# Side-chain recognition between a minibinder and a Gag protein

The target was the Gag protein from Pentapetalae.

Target sequence: MSTSRNTFHPALTVSNIKNNIPLILEIEKVQYATWAELFKIHARSHQVIHHIIPAAPEDTEVPKREDDPKLWTTLDATVLQWIYSTISTDLLQTIIEPDATSHATWDRLHDIFQDNQNSRAVTIEQDFSHVNMEYFPNGLTYCKRLKELADQLRNVDAPVSNDRLVLQMISGFSEAYNGVGTLLRQSNPLPQFYQARSMLTLEEAGMTKRAVTGASTVVMMTGSTVYPIGFNNSGQNRNNGGGKKGGNKKNNGKNRDGSRQNGGGGGGPHSGQQQQQ

Starting minibinder: MTDEDLDRAINRSPNEPELQPLFSLYRFYRGLVANPDLSPRVRRIARQNARELLAAMEEELRESQ

Predicted structure:
Amino acid sequence: MSTSRNTFHPALTVSNIKNNIPLILEIEKVQYATWAELFKIHARSHQVIHHIIPAAPEDTEVPKREDDPKLWTTLDATVLQWIYSTISTDLLQTIIEPDATSHATWDRLHDIFQDNQNSRAVTIEQDFSHVNMEYFPNGLTYCKRLKELADQLRNVDAPVSNDRLVLQMISGFSEAYNGVGTLLRQSNPLPQFYQARSMLTLEEAGMTKRAVTGASTVVMMTGSTVYPIGFNNSGQNRNNGGGKKGGNKKNNGKNRDGSRQNGGGGGGPHSGQQQQQ
Amino acid sequence: MTDEDLDRAINRSPNEPELQPLFSLYRFYRGLVANPDLSPRVRRIARQNARELLAAMEEELRESQ
């Protein structure tokens, strides 16, 4: 009756890790933080967190390999199998090493996704700095793309401050929007992004209405006023060369790394034709 | 001991819960070795890791005789 520790360790009772970690980690998806937190919660609740995150040296309550080498080896194999079962085949091919422990495998995953975040952050930063309104059909679509890039930067641990986001929005304005750009730059403090977006779309709506009204001035009897200043609005004399049209396409448009949809076909030896060496 | 003998012994050892994770990892590595869609490097590593697990399990199986 005193052997319950070896026979009943909580980690040995897990029959299907996917019930607790219901996603497959893929190198091209922004899901590492979620996967890692779910994995850590699972490992902590089953008393094996120290197999992936070493305890502080002064913590004498955490089991060490030397205390029970056989149990340690069994638990480490269990945790390693949980890792392999919750990552994609492409990722498995990148991380597998001879004599790998759960800790080494965990650290390697962390390093891959940290390196991937750094590389993605540089690419996204370049896209963010080169977003230009001229490439988009309207101001709302332009702001949506800008927000998407800011959100992507936050997801790779390179967040953009509100001031930087607003200043980037203004810097991408076409000449027709210089007026609202000046109003935004004169604000101290700069407005929130959603406020700046509202000012942009309101100005755009006004420009659209003036263009339609200018073409039908005869129809608007009561509002027909002297319109001398509006007639130079066709002097959008900037974009007849199209010099800024390529701003977004310098960044290749986010190419996905070629993630293969390799299902977890590495389950037990199914074919029966084994190469035994 | 042949792989068929080991597979038979593994399948007959449900009473040893401390060994089942080692059997499961061994089967996982054998699955990688058999998968032609994996690179030759990955299959070599899986074969090496399977051999090391097999040696450890053979020692435990002899002791459990």

All structures and effects described here were computed, by predicting each complex and assessing its interface, and none was measured.

## The nonpolar face of helices 2 and 3

The first mutant had alanine in place of binder Leu22 and Arg30, and arginine in place of Ile45. Predicted binding was greatly reduced. Leu22 had rested on target Thr73 and Ile45 on target Ile96, Glu97 and Pro98, while Arg30 had no consistent partner. The mutant could not be placed reliably, so lost nonpolar packing was only a plausible cause. The parent sequence was kept, as it was whenever a mutant failed to improve on it.

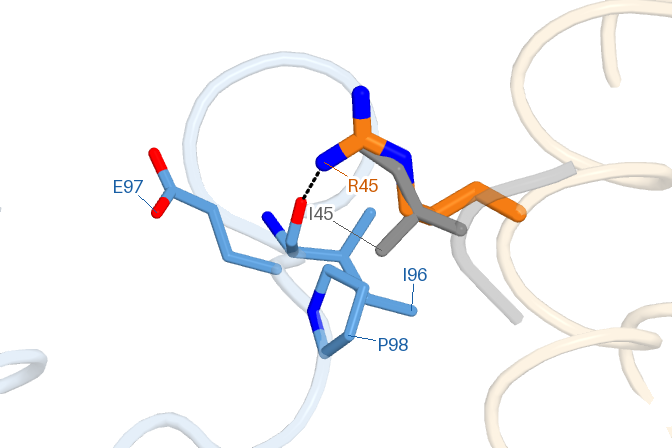
Arginine in place of binder Ile45 beside target Ile96, Glu97 and Pro98, with the old side chain gray, the new one orange and the target blue. In every panel, a dashed line is a polar contact in that particular model; the text goes by what most predictions agree on, which may be fewer bonds.

Serine in place of Glu18, methionine in place of Leu25 and lysine in place of Ile45 were together predicted to be very harmful. Glu18 had contacted target Asn6 and Thr74, and Leu25 target Ala77 and Tyr84. Again no dependable complex emerged. Both mutants put a positive charge at binder position 45, suggesting a need for nonpolar packing there, although neither isolated that mutation.

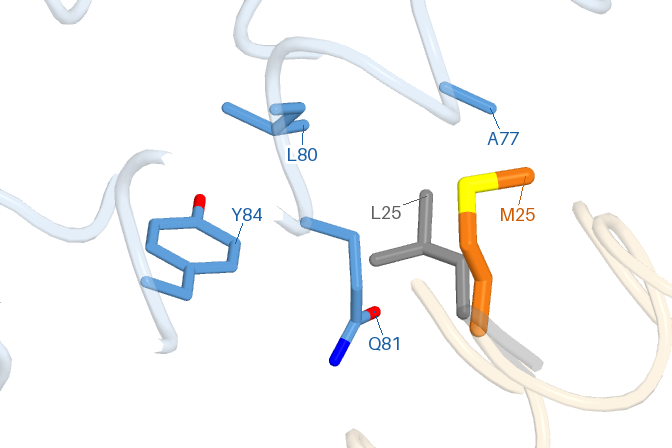
Methionine in place of binder Leu25, overlaid on the parent's pose, with target Ala77, Leu80, Gln81 and Tyr84.

## The binder loop and its flanking helices

With glutamine in place of Leu38, predicted binding was reduced. This loop leucine had lain against target Gln93, whereas glutamine only grazed that residue and Thr89. The backbone of binder Ser39 also lost its hydrogen bond to Gln93. New contacts from binder Arg41 and Gln48 did not compensate, perhaps because the polar replacement seated the loop less well.

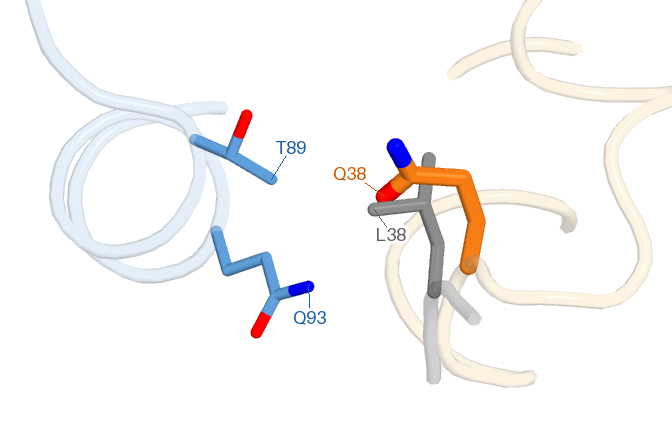
Glutamine in place of binder Leu38, near target Thr89 and Gln93.

Valine in place of Phe28, on helix 2, was predicted to be harmless. The smaller side chain kept target Tyr84 but no longer reached Leu92, and the binder's Ser39 hydrogen bond disappeared. Meanwhile binder Tyr29 met target Ile96 and binder Glu63 paired with target Lys70, possibly offsetting those losses.

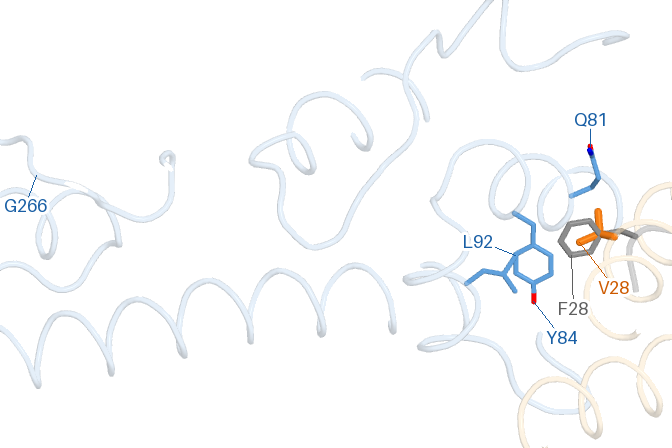
Valine in place of binder Phe28, with target Gln81, Tyr84 and Leu92.

A mutant combining alanine in place of Ser24, threonine in place of Asn35 and valine in place of Arg41 had reduced predicted binding. The first two positions made little or no contact before or after. Arg41, on helix 3, had formed a salt bridge with target Glu97 that valine could not supply. That loss was the likeliest cause, though the binder's Ser39 hydrogen bond also vanished.

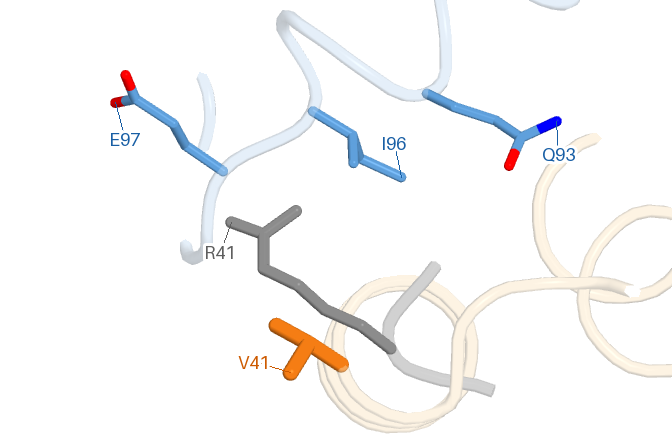
Valine in place of binder Arg41, with target Gln93, Ile96 and Glu97.

## The start of helix 2 and the target loop around Pro98

Asparagine in place of binder Pro17 was predicted to be helpful and entered the parent sequence. Proline had brushed target Thr7, and asparagine lay just as lightly against Thr7, Leu12 and Thr74. Such faint contacts explained little, but the binder shifted on the target, so a less constrained backbone may have allowed a better overall fit.

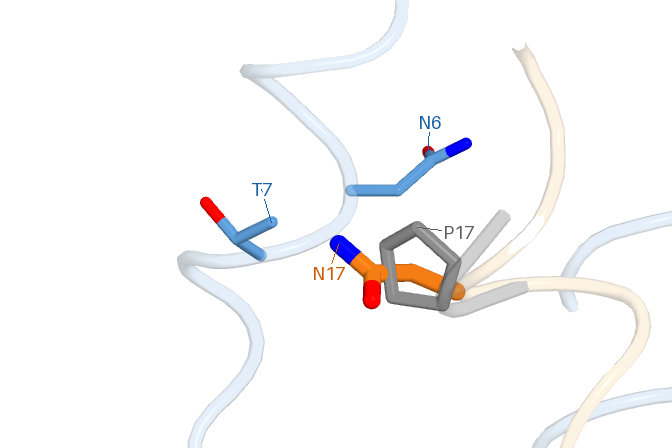
Asparagine in place of binder Pro17, near target Asn6 and Thr7.

The next mutant carried glutamate in place of Asp3, serine in place of Pro21 and tyrosine in place of Asn49. Predicted binding improved, and all three were carried forward. Position 3 had no lasting contact. Serine exchanged proline's packing on target Thr74 for contact with target Leu12, including a hydrogen bond to its backbone. Tyrosine preserved asparagine's hydrogen bonds to the target backbone at Glu97 and Asp99, added one at Ala100 and leaned on Pro98. No mutation could be credited individually.

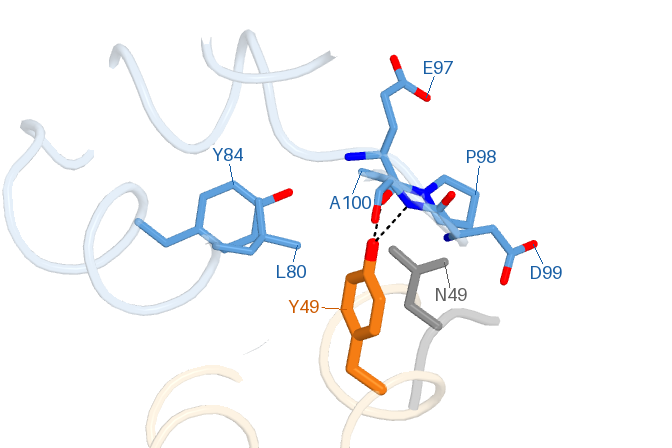
Tyrosine in place of binder Asn49, with target Leu80, Tyr84 and Glu97 through Ala100.

Restoring proline in place of Ser21 improved predicted binding further, giving a new parent sequence. Proline stayed against target Leu12 without the hydrogen bond, and contacts from binder Leu25 to target Thr78 and binder Gln48 to target Asp99 lapsed. These losses did not explain the gain; proline's rigidity may have suited the beginning of the helix.

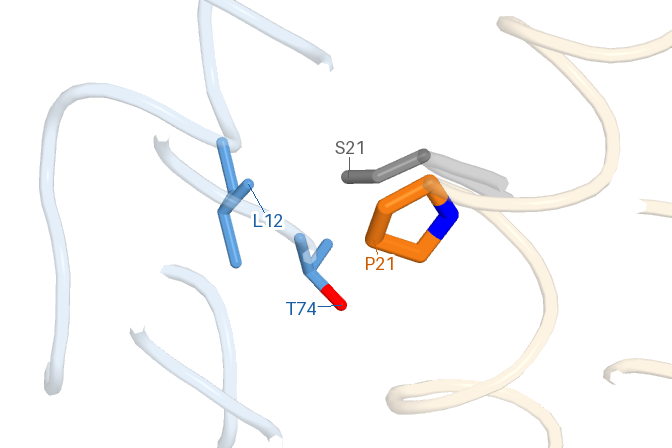
Proline in place of binder Ser21, with target Leu12 and Thr74.

## The surface around target Tyr84 and Gln93

Leucine in place of binder Tyr29 was predicted to be severely harmful. The tyrosine, on helix 2, had packed against target Tyr84, and without it no trustworthy arrangement was found. Because leucine is also hydrophobic, the position probably depended on tyrosine's ring, reach or hydroxyl.

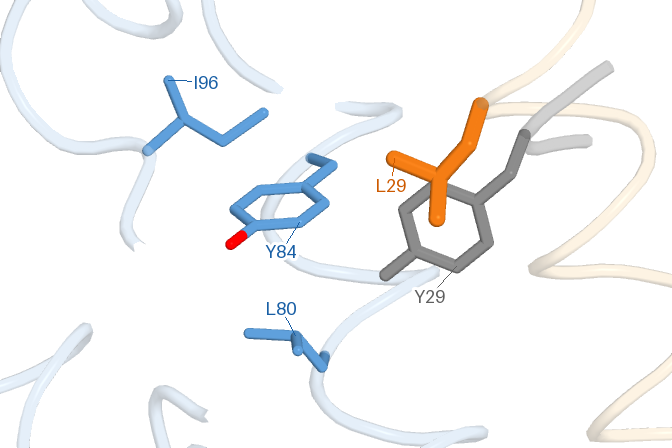
Leucine in place of binder Tyr29, with target Leu80, Tyr84 and Ile96.

With arginine in place of Tyr29, phenylalanine in place of Leu38 and alanine in place of Ser39, predicted binding fell sharply. In the parent, Leu38 only skimmed target Thr89, Leu92 and Gln93, while Ser39 hydrogen-bonded to Gln93 through both backbone and side chain. The mutant's placement was uncertain. Losing Tyr29 may have been enough, leaving the loop mutations' effects unresolved.

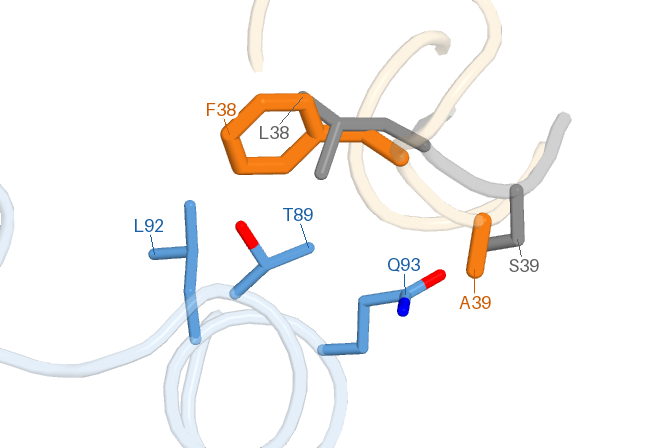
Phenylalanine and alanine in place of binder Leu38 and Ser39, overlaid on the parent's pose, with target Thr89, Leu92 and Gln93.

Leucine in place of Asp37 left predicted binding essentially unchanged. The loop aspartate had made only glancing contact with target Thr89 and Gln93, and leucine found no regular partner, consistent with a peripheral position.

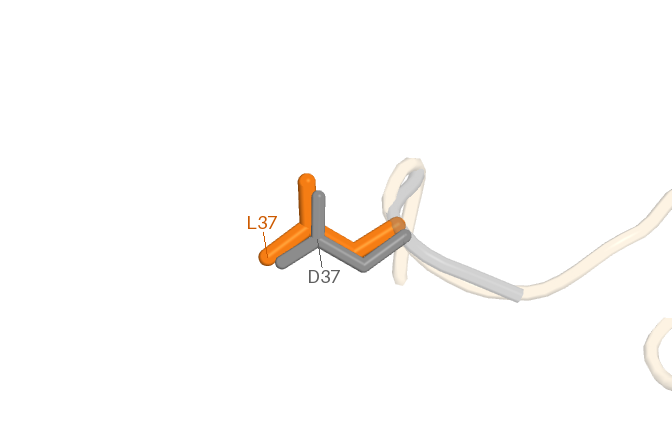
Leucine in place of binder Asp37, with no target residue near enough to be drawn.

Phenylalanine in place of Tyr29, glutamine in place of Val42 and aspartate in place of Glu60 greatly reduced predicted binding. On helix 3, Val42 had nestled against target Ile96 and Gln93, and Glu60 had formed a salt bridge with target Lys70. With no reliable model of the complex, the missing hydroxyl, the added polarity and the shortened acid all remained possible causes.

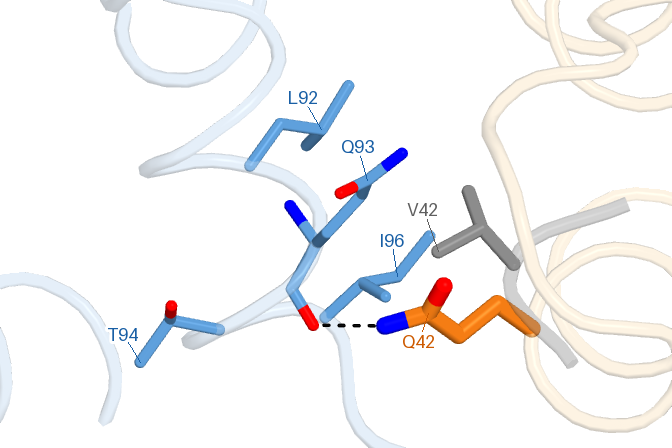
Glutamine in place of binder Val42, with target Leu92, Gln93, Thr94 and Ile96.

## Side chains facing target Gln81 and Pro98

Lysine in place of binder Phe28 was predicted to be highly harmful. The ring had covered target Gln81 and Tyr84; lysine kept Gln81 but left Tyr84 and hydrogen-bonded to the backbone of target Ser15. Despite some new packing along helix 2, binder Leu32 lost target Leu92, and binder Ser39 and Tyr49 gave up hydrogen bonds. Since valine had been tolerated in an earlier parent, nonpolar character seemed more important here than aromaticity.

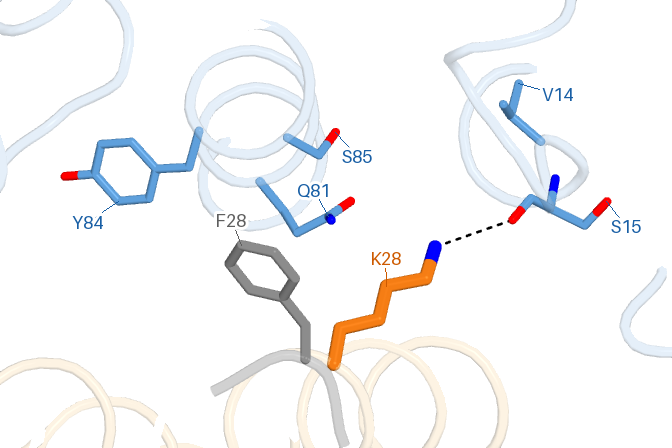
Lysine in place of binder Phe28, with target Val14, Ser15, Gln81, Tyr84 and Ser85.

Predicted binding was about the same with alanine in place of binder Tyr49. Alanine lost all of tyrosine's packing and hydrogen bonds along the target loop from Glu97 to Ala100. The contacts did not explain this tolerance, which cautioned against crediting the earlier combined gain to tyrosine alone.

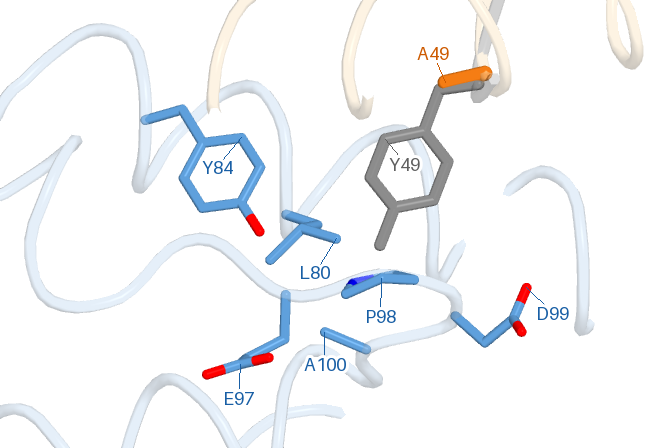
Alanine in place of binder Tyr49, with target Leu80, Tyr84 and Glu97 through Ala100.

Isoleucine in place of Leu25, on helix 2, was predicted to be harmless. It retained leucine's packing on target Ala77 and Gln81 and also reached Thr78. The site apparently accepted either aliphatic shape, and the parent kept leucine.

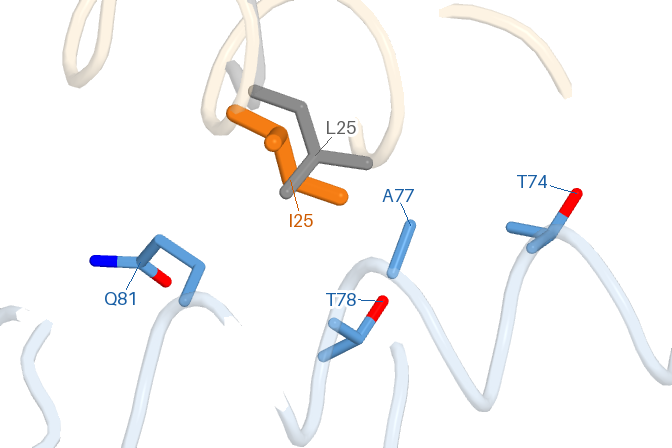
Isoleucine in place of binder Leu25, with target Thr74, Ala77, Thr78 and Gln81.

## The interface as a whole

The best design had glutamate in place of Asp3, asparagine in place of Pro17 and tyrosine in place of Asn49. Its predicted binding was greatly improved over the start, and its interface was modelled with confidence.

Best sequence: MTEEDLDRAINRSPNENELQPLFSLYRFYRGLVANPDLSPRVRRIARQYARELLAAMEEELRESQ

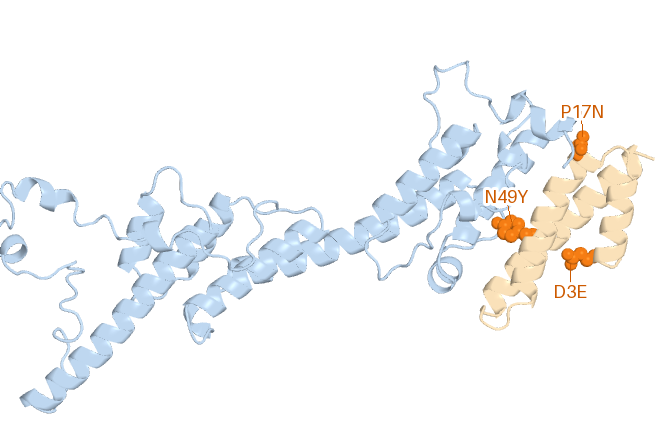
The final complex, with the target pale blue, the binder pale orange and side chains differing from the start as orange spheres.

The predictions favored a nonpolar binder face across target Ala77, Tyr84, Leu92 and Ile96. On the binder, this meant tyrosine at 29, phenylalanine or valine at 28, and leucine or isoleucine at 25. Leu32, Val42 and Ile45 completed that face, though none was varied alone. Asparagine at 17 and proline at 21 were preferred, while positions 37 and 49 tolerated very different side chains. Binder Ser39, Arg41 and Glu60 supplied polar partners for target Gln93, Glu97 and Lys70, respectively.

The predictions disfavored leucine at binder position 29, lysine at 28 and glutamine at 38. Less directly, the combined mutants argued against a positive charge at 45, a polar side chain at 42 and removal of the arginine at 41.